# Reshaping a minibinder for the thioesterase PaaI

The target is the hydroxyphenylacetyl-CoA thioesterase PaaI from Actinomycetes, and the binder is a 64-residue miniprotein.

Target sequence: MWADDRASAGLGIECLDVRHEDGLGAATARMPVTESMVNGHDICHGGFIFALADSAFALACNAGGSLTVAATCDISFVTAARRDDVLVAVARERTTYGRNGITDVTVTRQSDGAVIAEFRGRSRSVGAPTAARTSAPALECRPGSHRPDGDH

Starting binder sequence: SIEGMTAADLSAAMEAKTQEIKDRIKGAGEDEKERLYLENAEFNFERYSYARDNGLTVSPPKLN

Folding the sequences together gives this model.
């Protein structure tokens, strides 16, 4: 899944961690704010912040192996991000019920921990488990990582 | 534990943690830096998540 996400790769979004524990997914992703992402005031366009949060959300809600898509999302932009900031999105599913899930994502600036955005996504599992695809290298976040584990 | 923390307590904890992480990164190799960045991001996630769940507003970081 991640290895085929050309949109995230094109934005420089890097998967740092993907976990599935106690029936709930979690993920961490990172994105540098580049010159092409800012307006004339050096402020990062919210659409790129949303894309980062959405990528982390997708990683978290798909970590369990069932093909899962966004149903609704909301985002609140708390602090402006600027060129050369490095943004980190931490996503965790807070609950699942039937085919539905709720995931929180917090986007912070790496340098000072400031919250950039708060995001909540509602997801829906769509169809049969994708076990064959979830066993593929596409679930690996980092080059050289063979399986998600928190310590290398 | 986070239970019972005020918005000011959460903000102070996150600021202190970020400064600790910055100091530890200075001598760290790349694998350790990555682990430290993850540690800070998760620490902040937990505090912002608690604040959200409890209707607390964490103050924006001070800008110098």
């Amino acid at each position: 899944m991640w290895a085929d996400d050309r949109a995230s790769a094109g934005l420089g979004i890097e998967c740092l961690d993907v976990r599935h524990e106690d029936g709930l997914g979690a993920a961490t992703a990172r994105m540098p704010v580049t010159e092409s992402m800012v307006n004339g005031h050096d402020i990062c366009h919210g659409g790129f912040i949303f894309a980062l949060a959405d990528s982390a959300f997708a990683l978290a809600c798909n970590a369990g192996g069932s093909l899962t898509v966004a149903a609704t999302c909301d985002i609140s932009f708390v602090t402006a991000a600027r060129r050369d900031d490095v943004l980190v999105a931490v996503a965790r599913e807070r609950t699942t019920y039937g085919r539905n899930g709720i995931t929180d994502v917090t986007v912070t600036r790496q340098s000072d921990g400031a919250v950039i955005a708060e995001f909540r996504g509602r997801s829906r599992s769509v169809g049969a488990p994708t076990a064959a695809r979830t066993s593929a290298p596409a679930l690996e976040c980092r080059p050289g990582s063979h399986r998600p584990d928190g310590d290398h | 534990s986070i239970e019972g923390m005020t918005a000011a307590d959460l903000s102070a904890a996150m600021e202190a943690k970020t400064q600790e992480i910055k100091d530890r990164i200075k001598g760290a190799g790349e694998d350790e830096k990555e682990r430290l960045y993850l540690e800070n991001a998760e620490f902040n996630f937990e505090r912002y998540s608690y604040a959200r769940d409890n209707g607390l507003t964490v103050s924006p970081p001070k800008l110098n």

The site is a stretch of the target's β-strands and their neighboring loops. Its L16, V88, V90, T106, T108 and V115 offer uncharged surface to pack against, while its R19, R30, R92, R94, D104 and E118 supply charge. The binder lays its second helix across the strands, with further contacts from its first helix and the loop at its C-terminus.

Every structure and binding outcome here comes from computation, not measurement. A script picks the mutations, and each variant is built on the running best and compared with it.

## Y48I and D53A

Carrying Y48I and D53A, the binder forms a predicted interaction far weaker than that of the starting design. Its Y48 originally rests against target T106 and V115, and its D53 forms a salt bridge with target R94. The variant gives up both ring and charge and has no reliable placement. Either loss could be responsible, and neither mutation is kept.

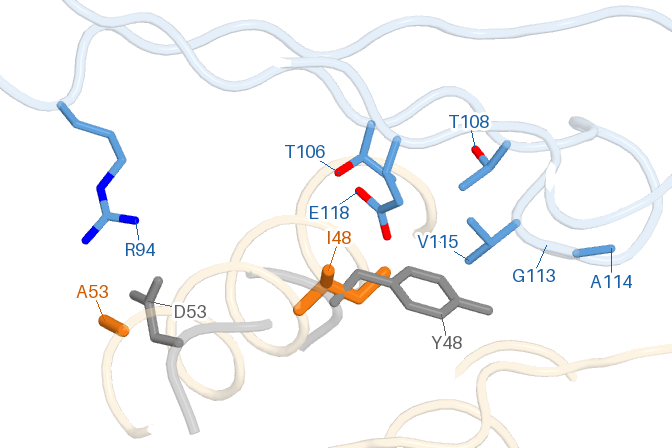
Y48I and D53A near target R94, T106 and V115, with old side chains in gray, new ones in orange and target residues in blue. Only one of the repeated predictions is pictured each time, with dashes for its possible hydrogen bonds; the text counts only contacts that most of the models share.

## R52Q

Once R52Q is made, the modelled interaction is severely undermined. The binder's R52 pairs with two target acids, D104 and E118. Glutamine is shorter and neutral, so the loss of those salt bridges probably explains why no convincing complex emerges. Arginine stays.

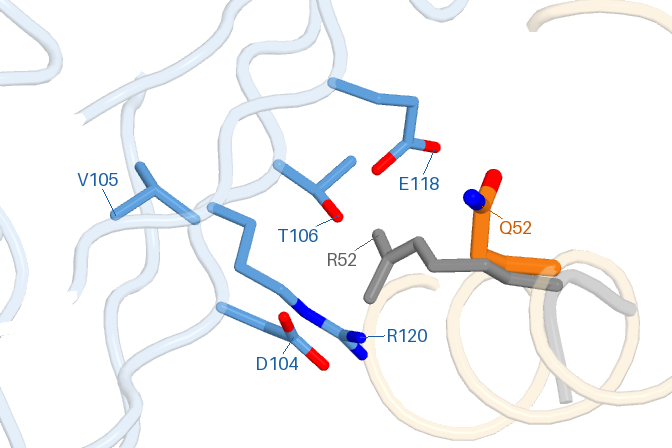
R52Q, overlaid on the earlier pose, near target D104, E118 and R120.

## K22F and N44D

The K22F and N44D mutations greatly compromise predicted affinity. The binder's K22, in helix 1, only grazes target S111, and its N44, in helix 2, only grazes target T108 and G113. Such faint contacts do not explain why the variant fails to settle on the target. Both mutations are dropped.

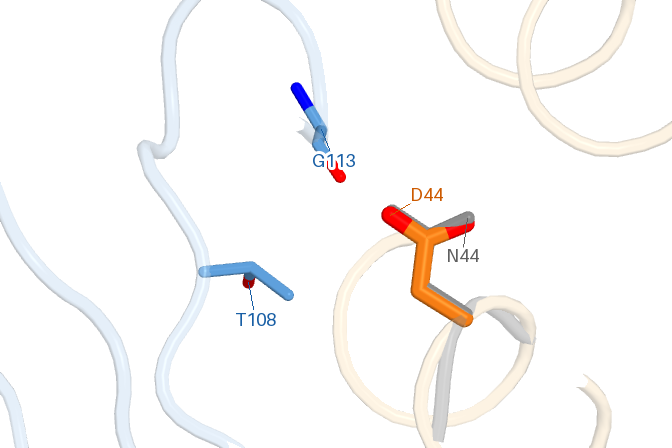
N44D, overlaid on the earlier pose, beside target T108 and G113.

## F45W

Carrying F45W, the binder is expected to attach far less firmly. Its F45 sits in the middle of the interface, against target V90, R92 and D104. Tryptophan's larger double ring may not fit there, though the variant's position is too uncertain to show a clash. Phenylalanine stays.

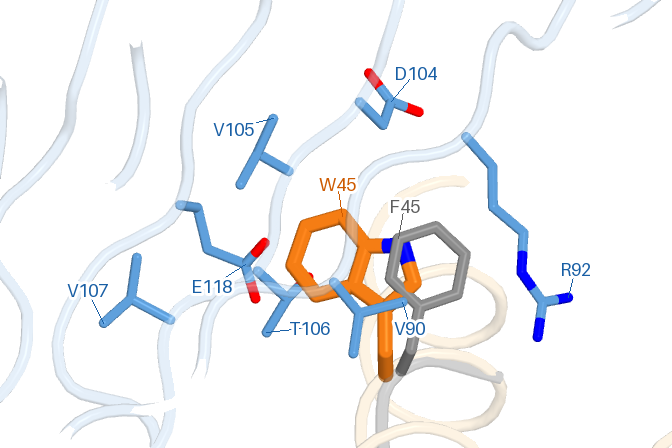
F45W, overlaid on the earlier pose, among target V90, R92, D104 and T106.

## A41I

With A41I, the binder forms a computed interaction much weaker than that of the running best. The methyl group of its A41 lies against target V88. A branched isoleucine plausibly props the helix away from the strands, which would account for the lack of a well-defined complex. The mutation is discarded.

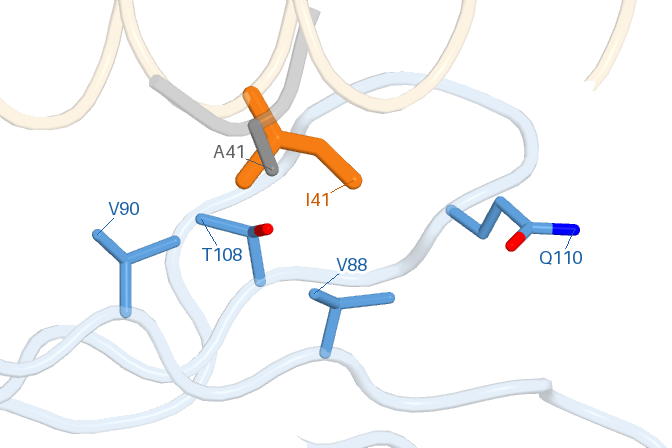
A41I with target V88, V90, T108 and Q110.

## Y37T and F45Y

Once Y37T and F45Y are made, the predicted interaction is badly undermined. Y37T removes a ring that leans on target Q110, while F45Y adds a hydroxyl to the ring beside target V90, R92 and D104. Lost packing or the cost of burying a polar group could each leave the binder without a dependable fit. Neither mutation is kept.

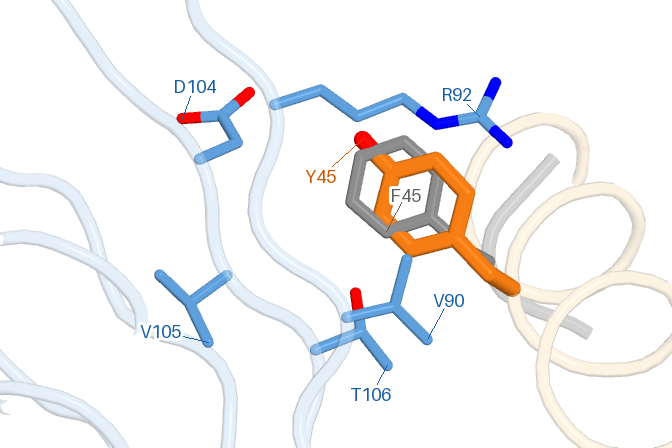
F45Y with target V90, R92, D104 and T106.

## E42D

The E42D mutation sharply compromises modelled affinity. The binder's E42 forms salt bridges with target R19 and R92 while lying near the like-charged target D17. Aspartate, one carbon shorter, may reach the arginines poorly and still feel the repulsion, although there is no trustworthy structure to check. Glutamate stays.

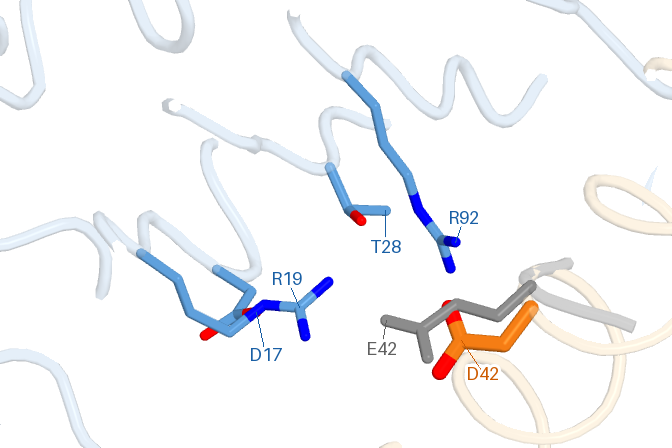
E42D, overlaid on the earlier pose, near target D17, R19 and R92.

## I25V and E34D

Carrying I25V and E34D, the binder is predicted to attach more firmly. Its position 25, in helix 1, makes no lasting target contact before or after, and its D34, in helix 2, keeps the salt bridge to target R30. A shorter acid has less flexibility to lose on binding, but the contacts do not reveal which mutation helps. This variant becomes the running best.

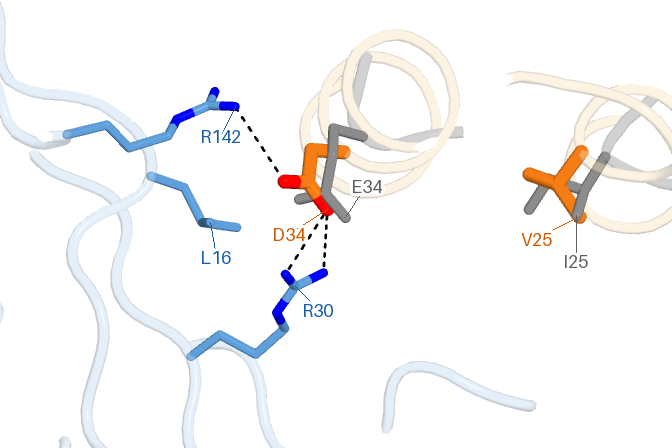
E34D and I25V, shown with target L16, R30 and R142.

## L38I

With L38I, the binder forms a modelled interaction stronger than that of the running best. Its L38 touches target L16 and T28, whereas isoleucine keeps only L16. Branching nearer the backbone may suit this surface, but the contacts alone do not explain the gain. The mutation is carried forward.

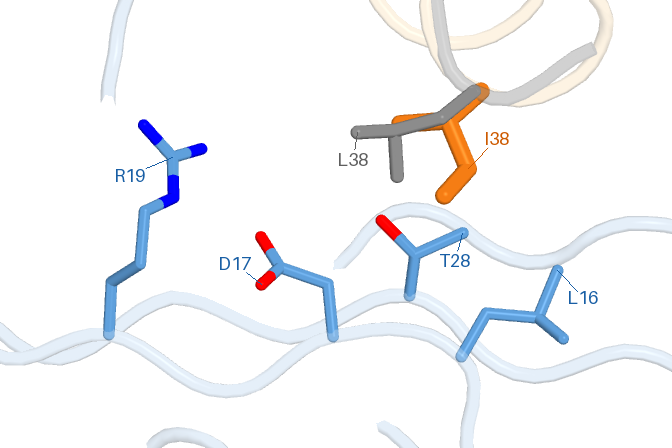
L38I with target L16, D17, R19 and T28.

## N40Q and P60N

Once N40Q and P60N are made, the predicted interaction is strengthened. Previously, the binder's N40 only brushes target G113, and its P60 only brushes target T79. The longer Q40 now hydrogen-bonds to the backbone of target Q110. In the binder's loop, N60 hydrogen-bonds to target T79 and the backbone of target V115, and rests on target A114. Binder F45 also gains contact with target T106.

Both amides find polar partners, so either could supply the benefit. The pair joins the running best.

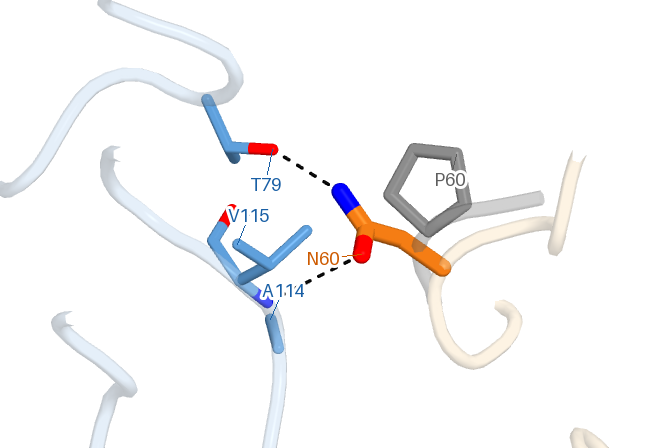
P60N with target T79, A114 and V115.

## P61H

The P61H mutation spares predicted affinity, leaving it about the same. The binder's P61 lies against target A114, while histidine finds no consistent partner. This suggests that the proline's contact contributes little. With nothing gained, the running best keeps proline.

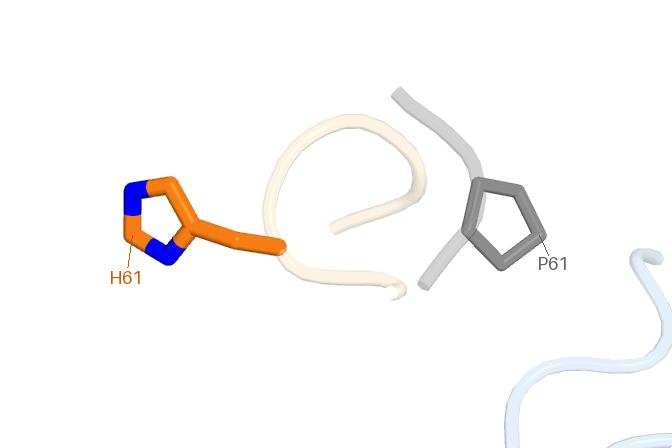
P61H, with the old binder overlaid on the new pose and no target residue close enough to draw.

## E42Y

Carrying E42Y, the binder is expected to attach less firmly. In the running best, its E42 pairs with target R19 and touches target V90. Tyrosine hydrogen-bonds to target D17 and spreads over target R19, V90 and R92, and binder T18 gains a hydrogen bond to the backbone of target D112. These additions apparently cannot replace the salt bridge, so glutamate stays.

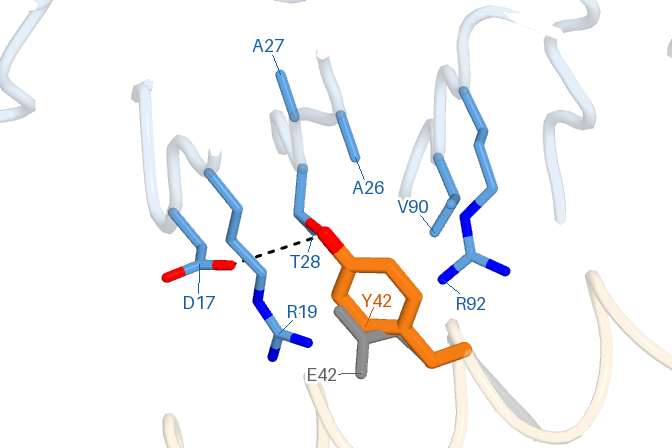
E42Y among target D17, R19, V90 and R92.

## E46D

With E46D, the binder forms a computed interaction that roughly matches that of the running best. Both acids form a salt bridge with target R92, whose flexible side chain may absorb the difference in length. The shortening that is costly at binder position 42 is thus tolerated one helical turn away, though it is not adopted.

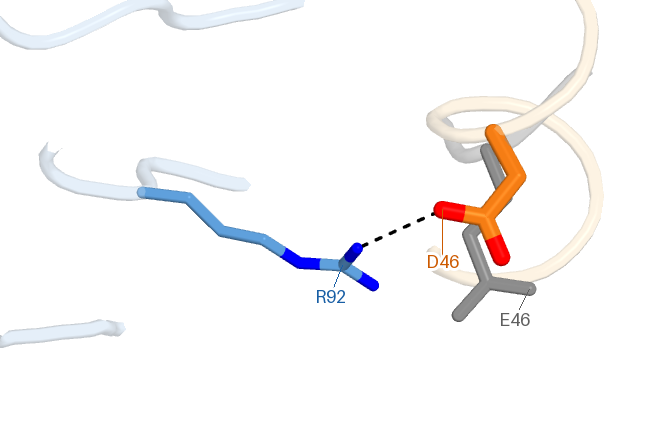
E46D beside target R92.

## N60Q

Once N60Q is made, the modelled interaction is essentially preserved. Glutamine keeps the hydrogen bond to the backbone of target V115 but loses asparagine's contacts with target T79 and A114, which therefore seem dispensable. The running best retains asparagine.

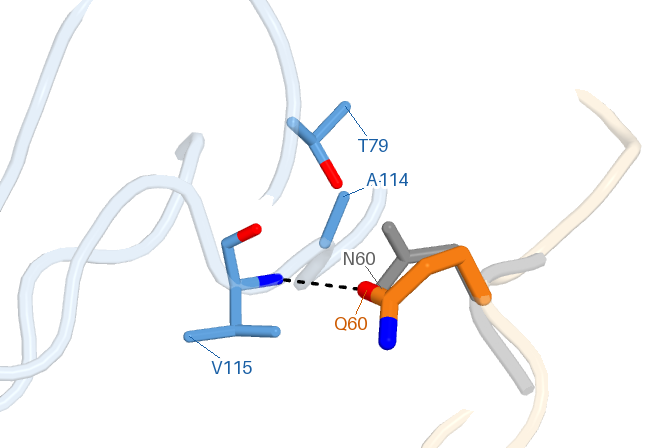
N60Q with target T79, A114 and V115.

## R52W

The R52W mutation compromises predicted affinity. The binder's R52 bridges to target D104 and E118 despite the positive charges of target R94 and R120 nearby. Tryptophan makes no lasting contact at all. Together with R52Q, this suggests that the salt bridges outweigh the repulsion, and arginine stays.

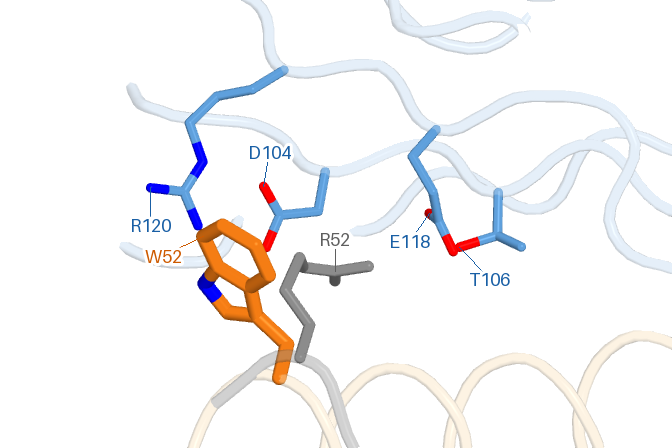
R52W with target D104, T106, E118 and R120.

## T18R and P61N

Carrying T18R and P61N, the binder is predicted to attach less firmly. In helix 1, its R18 lies against target D112 as threonine did, without forming a salt bridge. In the loop, its N61 touches target V78 instead of A114. These modest shifts do not clearly explain the decline or single out either mutation, and both are dropped.

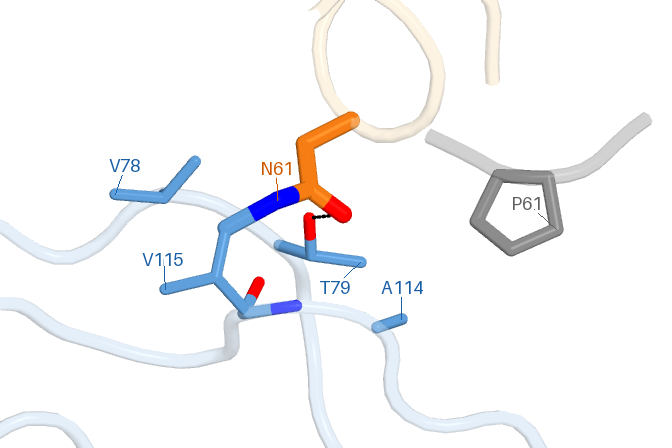
P61N, with the old binder overlaid on the new pose, near target V78, T79 and A114.

## N44V

With N44V, the binder forms a predicted interaction stronger than that of the running best. Where its N44 only skims target T108 and G113, valine packs against T108. Binder P61 also shifts from target A114 to G113. A compact nonpolar side chain probably suits the threonine's methyl group better than an amide does, a reading consistent with the poor showing of the variant containing N44D. Valine is carried forward.

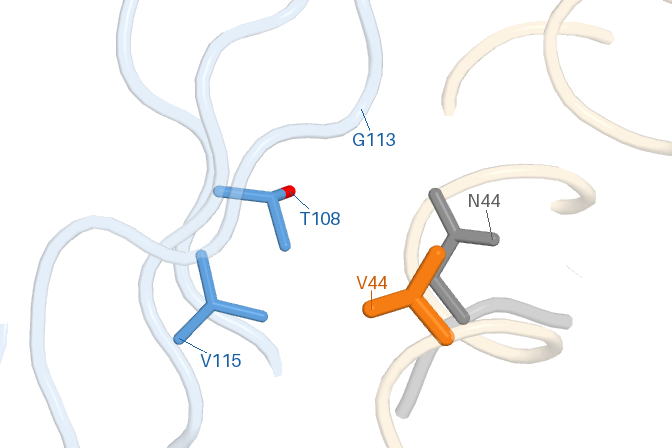
N44V with target T108, G113 and V115.

## D34N and A41Y

Once D34N and A41Y are made, the modelled interaction is drastically undermined. The binder's D34 by now pairs with target R30 and R142, and asparagine removes its charge. Tyrosine puts a large ring where the binder's A41 meets target V88. No credible complex results. Crowding would echo A41I, but the lost charge may matter too, and neither mutation is kept.

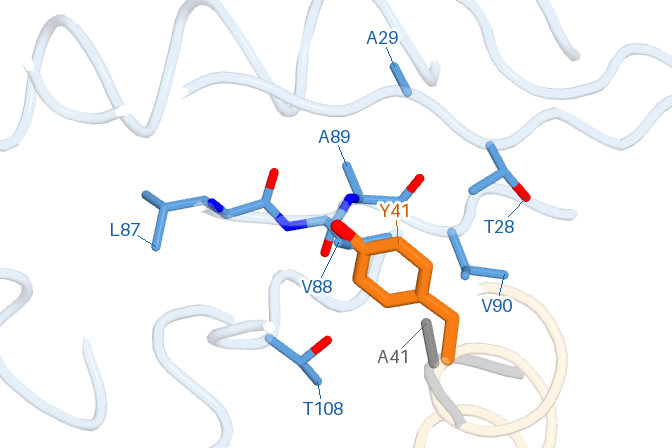
A41Y, overlaid on the earlier pose, among target T28, V88, V90 and T108.

## The resulting design

The overall best carries I25V, E34D, L38I, N40Q, N44V and P60N. Its predicted binding is far better than that of the starting design, and its interface is modelled with confidence.

Final binder sequence: SIEGMTAADLSAAMEAKTQEIKDRVKGAGEDEKDRLYIEQAEFVFERYSYARDNGLTVSNPKLN

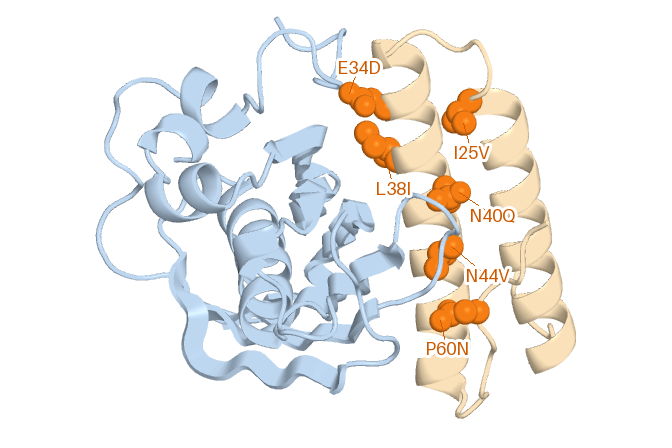
The final complex, with the target in pale blue, the binder in pale orange and side chains that differ from the start as orange spheres.

## What this target wants from a binder

The predictions favor a helix with a closely fitted nonpolar center. On the binder, that means a tiny A41 against target V88, a compact V44 against target T108, and the F45 ring over target V90 and T106. Isoleucine is preferred to leucine at binder position 38. The binder's Y37 and Y48 add flanking contacts and look worth keeping, although each is changed only alongside another mutation.

Around that center, the predictions favor complementary charges with the proper reach: binder E42 for target R19, and binder R52 for target D104 and E118. Either acid serves at binder position 46, opposite target R92. The best design also has acids at positions 34 and 53, facing target arginines, and amides at 40 and 60 that hydrogen-bond to the target's backbone, though the evidence for their value comes from paired mutations.

In the binder, the predictions argue against extra bulk at position 41, a larger ring at 45, a shorter acid or an aromatic at 42, and loss of the positive charge at 52.